Engineer: The target is an HPr domain-containing protein from Exiguobacterium, and the binder is a 79-residue minibinder. Here are the two chains.
Target sequence: MEKTYHVTVERGFATLLTRCAHFALAHNVVIRLDSFRLEPTPEALVEALALPIGTHTELRLTVNDDSTVDEFERFLSTYQL
Starting binder sequence: SQEEIIDIIEEAFDELEDAAMEIWEEFKDKPEGSEKAIKAKVKKKAKEIHKKYEKYLGGDSEKTEEIFYKFILSIIKNN

Backbone model:
């Protein structure tokens, strides 16, 4: 299943990016930022950092498990938006 | 490991944020004419941090340094 989350780029976004990368590795899931695949790699993380503060974007989580969705949503709630 | 590399990238991003706040603190109370000085310090910090972490960053070195520059400057402008 795929879940979509609307996120505004603001302070703390860099931490959100690195924690999304850790989450993707830990759960073996795919996270996308708009049409861009947020791979858990330096190249992908640096590219995502180019988004200007104030940008409205979407995180998309592709996952097969409701408990993984619940864990991601708890993590995402700490980002504040 | 991939997790260790992501942790190192997180450290680099933390340094960018810290540099932004340090520069913002230096200039926040100065009345005018600071934009060129701010940009010069941001450029220097982006270069320093990029060089410190460059072996872990991959990709296009010049593009990455520019992204670091713009990120630091973006934080200062929006603080």
How does the starting design sit?

Analyst: Two of its helices do most of the work. On helix 1, binder I6 nestles among target T18, A21, H22, L25 and P40, I9 rests on P42 and L45, and F13 reaches A14, T18, L45, V46 and L49. On helix 3, binder I67 covers V46, L49 and A50, F68 and F71 both meet L49, and K63 forms a salt bridge with E47. At the tail, N78 touches I53 and N79 hydrogen-bonds to R11. No lab measurement stands behind any of this: the structures are computed, and each effect is called from a structure prediction model's score for the interface.

Engineer: Take F68Y + S74A, both on helix 3. F68 lies against target L49, and S74 sits lightly by I53. What happens?

Analyst: The variant is strongly disfavored by the calculation, so the starting design remains the current lead. Y68 gives up L49 and only grazes V46, while A74 settles more firmly on I53. The tyrosine's added polar hydroxyl may suit this greasy patch poorly, though the two swaps aren't separated.

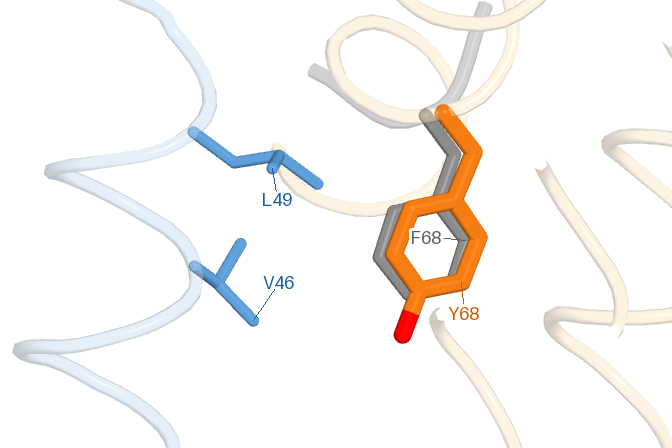
Close-up of F68Y, with the old side chain in gray, the new one in orange and target residues V46 and L49 in blue. Each close-up shows one of several predicted models, with close polar atoms joined by dashes; the description keeps to bonds found in a majority of the models.

Engineer: Next, I6F + I9V + N79G. The first two are in the helix 1 core, and the third removes the tail side chain that bonds to R11.

Analyst: The modelled interaction gets much weaker, and the lead stays put. F6 still meets A21, H22, L25 and P40 and adds T41 and L45, but T18 is lost. V9 keeps P42 and L45, whereas G79 has no lasting contact with the target. One inference is that phenylalanine is too bulky for the pocket around I6, but the glycine could also contribute.

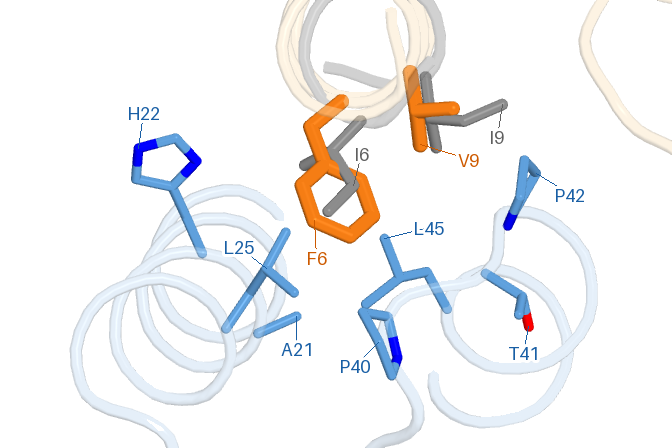
Close-up of I6F and I9V beside target residues A21, H22, L25, P40, T41, P42 and L45.

Engineer: What about a longer, more flexible side chain in that core, I9M, together with N78Q near the tail?

Analyst: Disfavored, by a plain margin; the lead is unchanged. M9 still covers P42 and L45, Q78 still touches I53, and S74 even gains contact with I53. The contacts don't explain the drop.

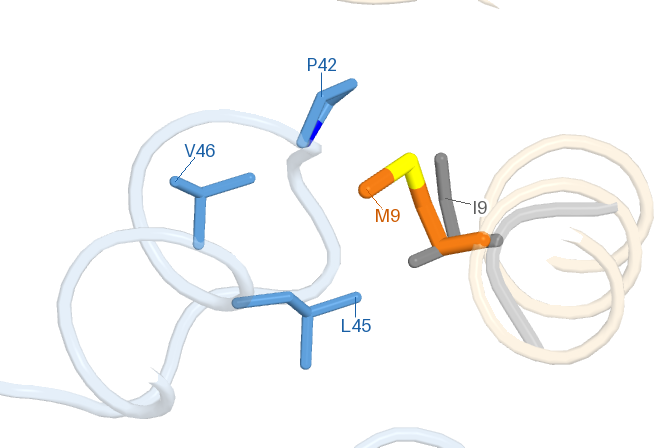
Close-up of I9M with target residues P42, L45 and V46.

Engineer: Then L57R + N79S. L57 is on helix 2, at the edge of the site near target P42, E43 and V46.

Analyst: That variant is predicted to bind less well, and it isn't carried forward. R57 keeps only a light touch on P42, and S79 loses the hydrogen bond to R11. A charged side chain is probably a poor match for P42 and V46, but the weakened tail may matter too.

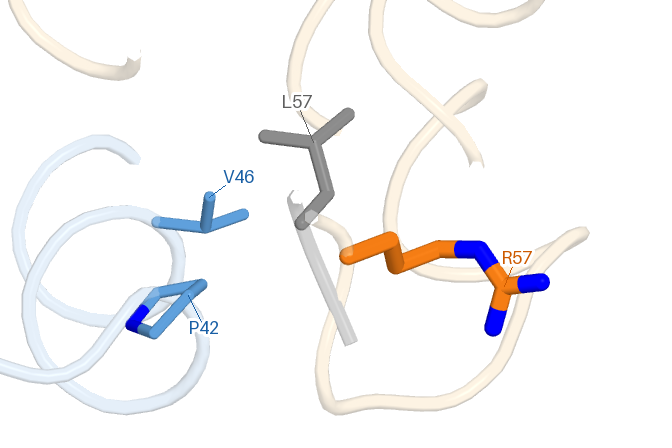
Close-up of L57R with target residues P42 and V46.

Engineer: Now three swaps along helix 1: Q2R + I5K + E17D. Q2 rests on L25, I5 on P42, and E17 lies near G12 and A14.

Analyst: The calculation disfavors the set, and the current lead holds. R2 and K5 keep their partners, and D17 gains a salt bridge with target R11, yet the total still falls. Perhaps the new positive charges sit badly against apolar L25 and P42. No single swap can be blamed.

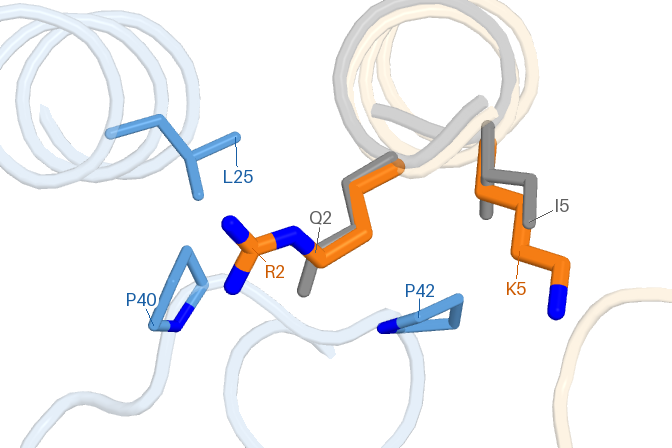
Close-up of Q2R and I5K with target residues L25, P40 and P42.

Engineer: On helix 3 and the tail, try I67L + N78F + N79Q. I67 is the residue spanning V46, L49 and A50.

Analyst: There is essentially no change, so the lead is kept. L67 loses L49 but holds V46 and A50, F78 stays on I53, and Q79 lets go of R11. Elsewhere, E17 hydrogen-bonds to the backbone of A14 and F71 reaches I53, while I6 loses L25. These gains and losses may roughly cancel.

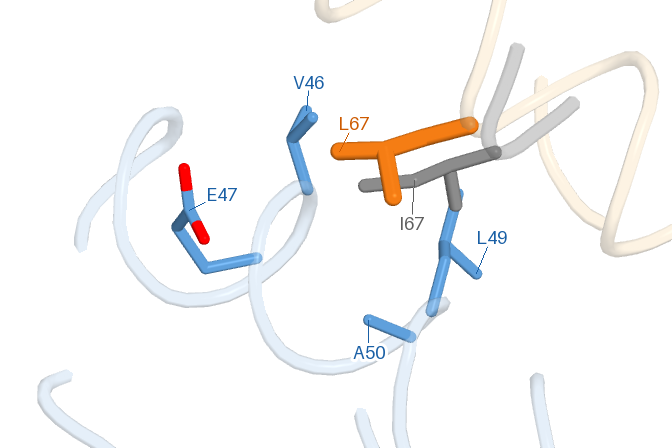
Close-up of I67L with target residues V46, E47, L49 and A50.

Engineer: The same I67L, now alongside E3G + E10K on helix 1. E3 is near H22 and L25, and E10 touches T18.

Analyst: This time the modelled interaction gets weaker, and the lead stands. K10 touches T15 as well as T18, but F13 loses both A14 and T18, I6 loses P40, and L67 is left with E47 and A50. Since I67L sat in a neutral variant before, the helix 1 swaps are suspects; lysine's positive charge may be unwelcome on a face that also holds R11 and R19.

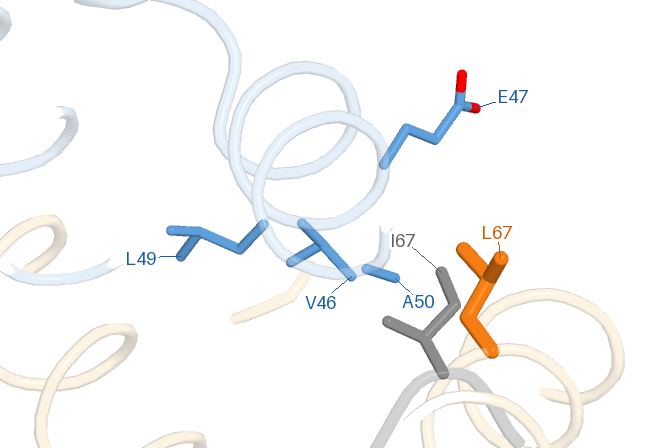
Close-up of I67L, from the variant with E3G and E10K, beside target residues V46, E47, L49 and A50.

Engineer: Suppose polarity is redistributed: Q2I + I6S + I67Y. That makes one edge position greasy and changes both central isoleucines.

Analyst: It is heavily disfavored, and nothing carries over. The model can't settle on a placement for this binder, so there are no new contacts to read. Serine is small and polar where I6 had filled an apolar pocket, a likely contributor, but the three swaps can't be told apart.

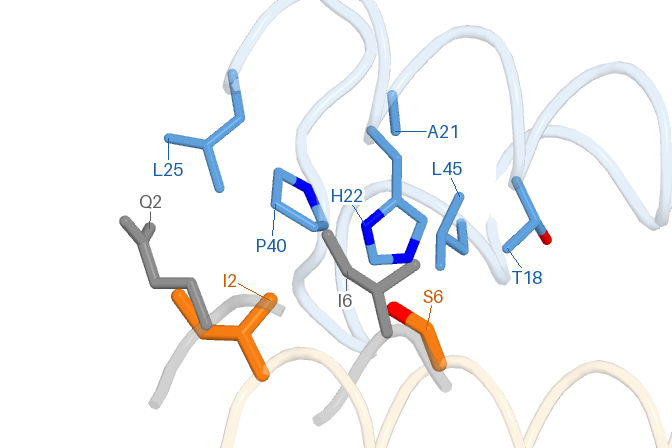
Close-up of Q2I and I6S with target residues T18, A21, H22, L25, P40 and L45.

Engineer: What about K63R + N79Q? K63 makes the salt bridge with target E47, and N79 bonds to R11.

Analyst: Favored by the calculation, and this becomes the current lead. R63 keeps the salt bridge and also lies against E47, I67 now reaches E47, and S74 meets I53. Q79 only brushes R11. Arginine's larger charged group may simply cover E47 better. N79Q was also part of the earlier neutral variant, which hints at R63 without proving it.

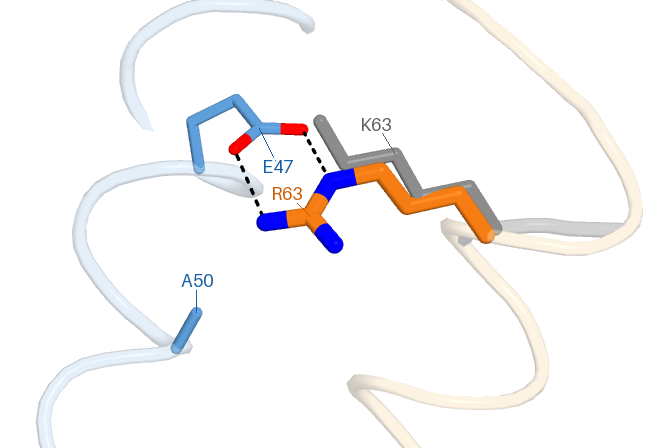
Close-up of K63R with target residues E47 and A50.

Engineer: Building on that lead, E3Y + I6F + I67M puts larger or longer side chains at three helix positions.

Analyst: Predicted binding collapses, so the lead with R63 and Q79 stays. No reliable arrangement emerges, and the contacts I6 had with T18, A21, H22, L25, P40 and L45 can't be compared with anything. I6F again appears in a badly weakened variant, consistent with a pocket that has little room for more bulk, though it has company both times.

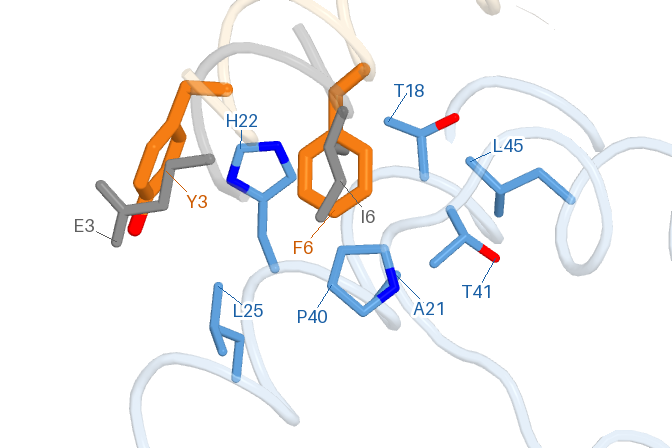
Close-up of E3Y and I6F with target residues T18, A21, H22, L25, P40, T41 and L45.

Engineer: And Q2T + I6Q + R63P? That touches the helix 1 pocket and the E47 salt bridge together.

Analyst: Another large loss; the lead is untouched. The model again finds no dependable pose. Proline can't carry the charge that pairs with E47 and tends to disrupt helices, while glutamine brings polarity to an apolar pocket. Either could be responsible.

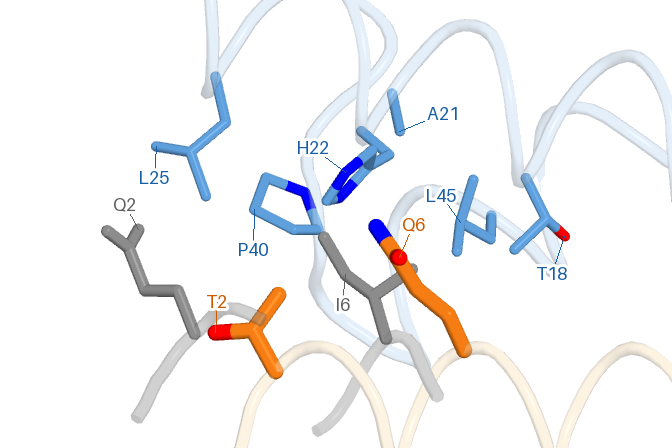
Close-up of Q2T and I6Q with target residues T18, A21, H22, L25, P40 and L45.

Engineer: Then Y56F + I67T + S74A: one swap on helix 2 near P42, two on helix 3.

Analyst: Strongly disfavored, and the lead remains. T67 keeps V46 and L49 but drops E47 and A50, and R63 no longer lies along E47. F56 and A74 hold their old partners. The smaller, more polar threonine is a plausible cause, not an isolated one.

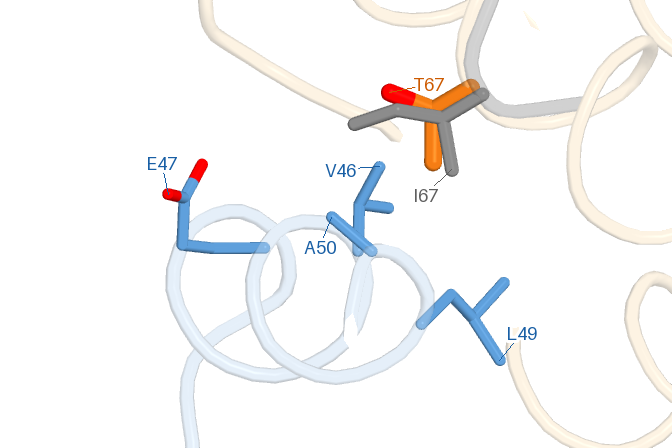
Close-up of I67T with target residues V46, E47, L49 and A50.

Engineer: What does E3D + L57F + R63M + I67H do? It changes the edge of helix 1, helix 2, and two neighbors on helix 3.

Analyst: The modelled interaction becomes far weaker, and the lead is retained. The whole binder shifts on the target. M63 moves onto V46, L49 and A50, giving up the salt bridge with E47; H67 hydrogen-bonds to the backbone of L49; and I6 loses T18 and A21. Losing the charge at 63 probably hurts, but four swaps are tangled here.

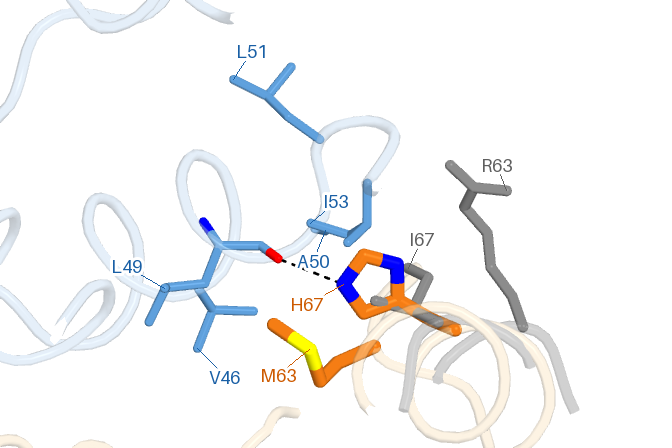
Close-up of R63M and I67H, with the old binder laid onto the new pose and target residues V46, L49, A50, L51 and I53 drawn.

Engineer: Consider reshaping the core with I9M + F13L + F71I. F13 is the broad contact over A14, T18, L45, V46 and L49, and F71 sits on A14 and L49.

Analyst: It fares far worse in the calculation, so the lead stays. With no trustworthy pose, the new contacts are unknown. Leucine is smaller than phenylalanine and may not span the surface that F13 covers, but I9M and F71I came along too.

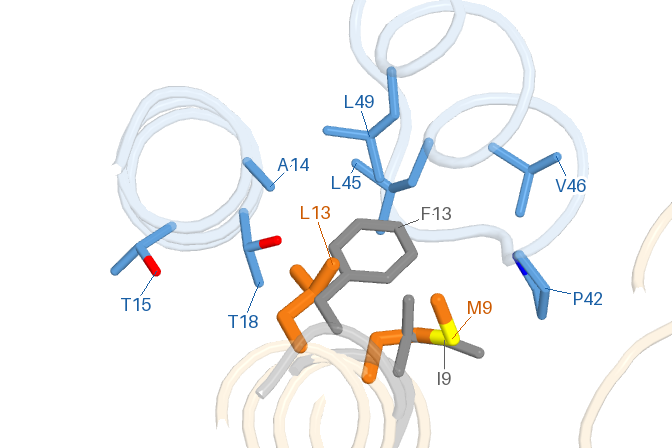
Close-up of I9M and F13L with target residues A14, T15, T18, P42, L45, V46 and L49.

Engineer: Now E3A + F71H + N78H, which trims an edge residue and places two histidines on helix 3.

Analyst: This one is favored, and it takes over as the current lead. A3 stays lightly beside H22 and L25, H71 keeps L49 but loses A14, and H78 still rests on I53. Nothing in the contacts accounts for the gain, and the swaps aren't separated.

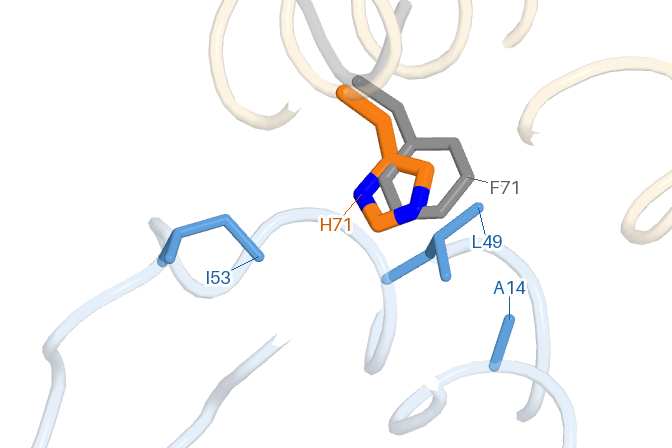
Close-up of F71H with target residues A14, L49 and I53.

Engineer: From there, I5L + W24Y + K47Q. I5 sits on P42; the other two have no lasting target contact.

Analyst: No real difference, so the lead is kept as it is. L5 remains on P42, and Y24 and Q47 stay clear of the target. Leucine and isoleucine are similar in size and equally apolar, which fits the flat result.

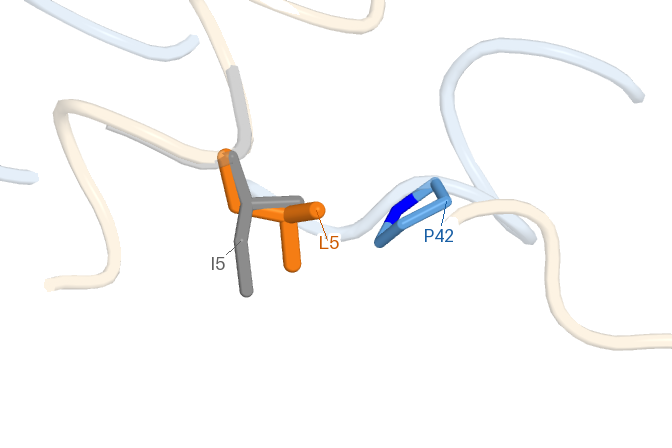
Close-up of I5L with target residue P42.

Engineer: I5L again, but in I5L + I9V + E17D + G59Q. E17 is on R11 in the current lead, and G59 is a loop residue near E43.

Analyst: The modelled interaction gets stronger, and this is the new current lead. V9 keeps P42 and L45, though L5 touches P42 only lightly. D17 moves from R11 to a faint contact with A14, and Q59 has no stable partner. Meanwhile F68 meets L49 and Q79 regains the hydrogen bond to R11. Those gains may help, but the credit can't be assigned to one swap.

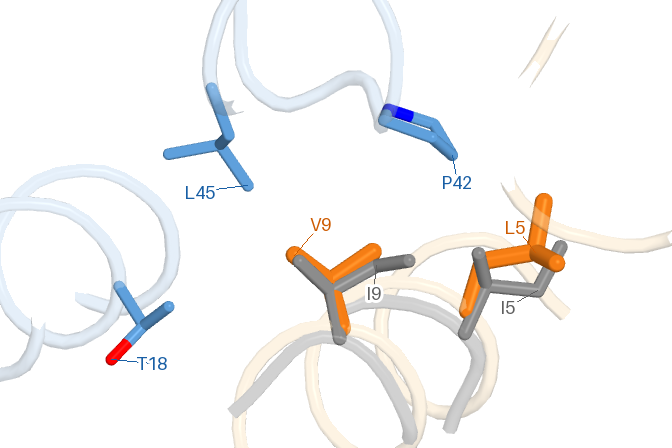
Close-up of I5L and I9V with target residues T18, P42 and L45.

Engineer: Finally, D18N + W24Y + K45R, all away from the target.

Analyst: About the same, so it isn't adopted. None of the three finds a target partner, and L5 settling back on P42 makes no visible difference. Swaps this far from the interface would be expected to matter little.

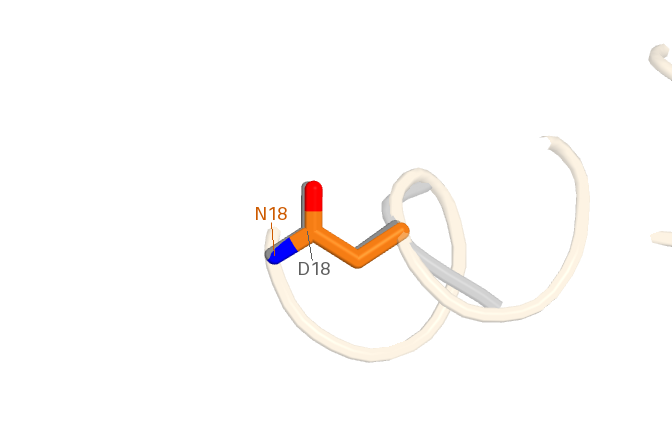
Close-up of D18N, where no target residue is close enough to be drawn.

Engineer: So which design ends up on top?

Analyst: The variant that added I5L + I9V + E17D + G59Q, on top of K63R + N79Q and E3A + F71H + N78H. It is predicted to be far better than the start, with a confident modelled interface.
Final binder sequence: SQAELIDIVEEAFDELDDAAMEIWEEFKDKPEGSEKAIKAKVKKKAKEIHKKYEKYLGQDSERTEEIFYKHILSIIKHQ

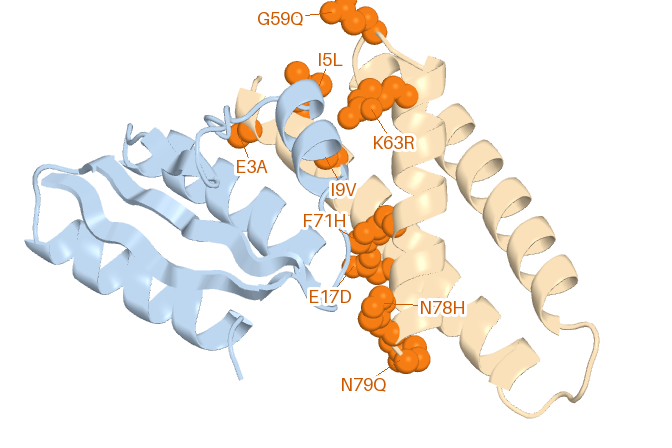
The whole final complex, with the target in pale blue, the binder in pale orange and the side chains that differ from the start as orange spheres.

Engineer: What does this target want from a binder?

Analyst: The predictions favor an apolar core with charged and polar contacts around it. Position 6 carries much of it: isoleucine fits among T18, A21, H22, L25, P40 and L45, and every variant with phenylalanine, serine or glutamine there falls sharply, always with other swaps present. At position 9, valine is compatible with the best design, while methionine appears only in weaker variants. Keep F13, which spans A14 to L49; its one replacement, leucine, came in a failing set.

On helix 3, isoleucine at 67 is the safest choice. Leucine gives mixed results, and tyrosine, methionine, threonine and histidine all come with large losses. Keep F68 against L49. Position 63 wants a positive charge facing E47, with arginine looking better than lysine, and proline and methionine best avoided. Serine at 74 can hydrogen-bond to the backbone of I53, and both variants with alanine there do badly, again in company.

At the tail, glutamine at 79 can reach R11, while glycine and serine accompany losses. Histidine is accepted at 71 and 78. Position 5 tolerates leucine, but lysine there, like arginine at 2 or 57, appears only in weakened variants, so adding positive charge near L25 and P42 looks unwise. Most swaps came in groups, so these are leanings to test one at a time, and whether the final design really binds is still unknown.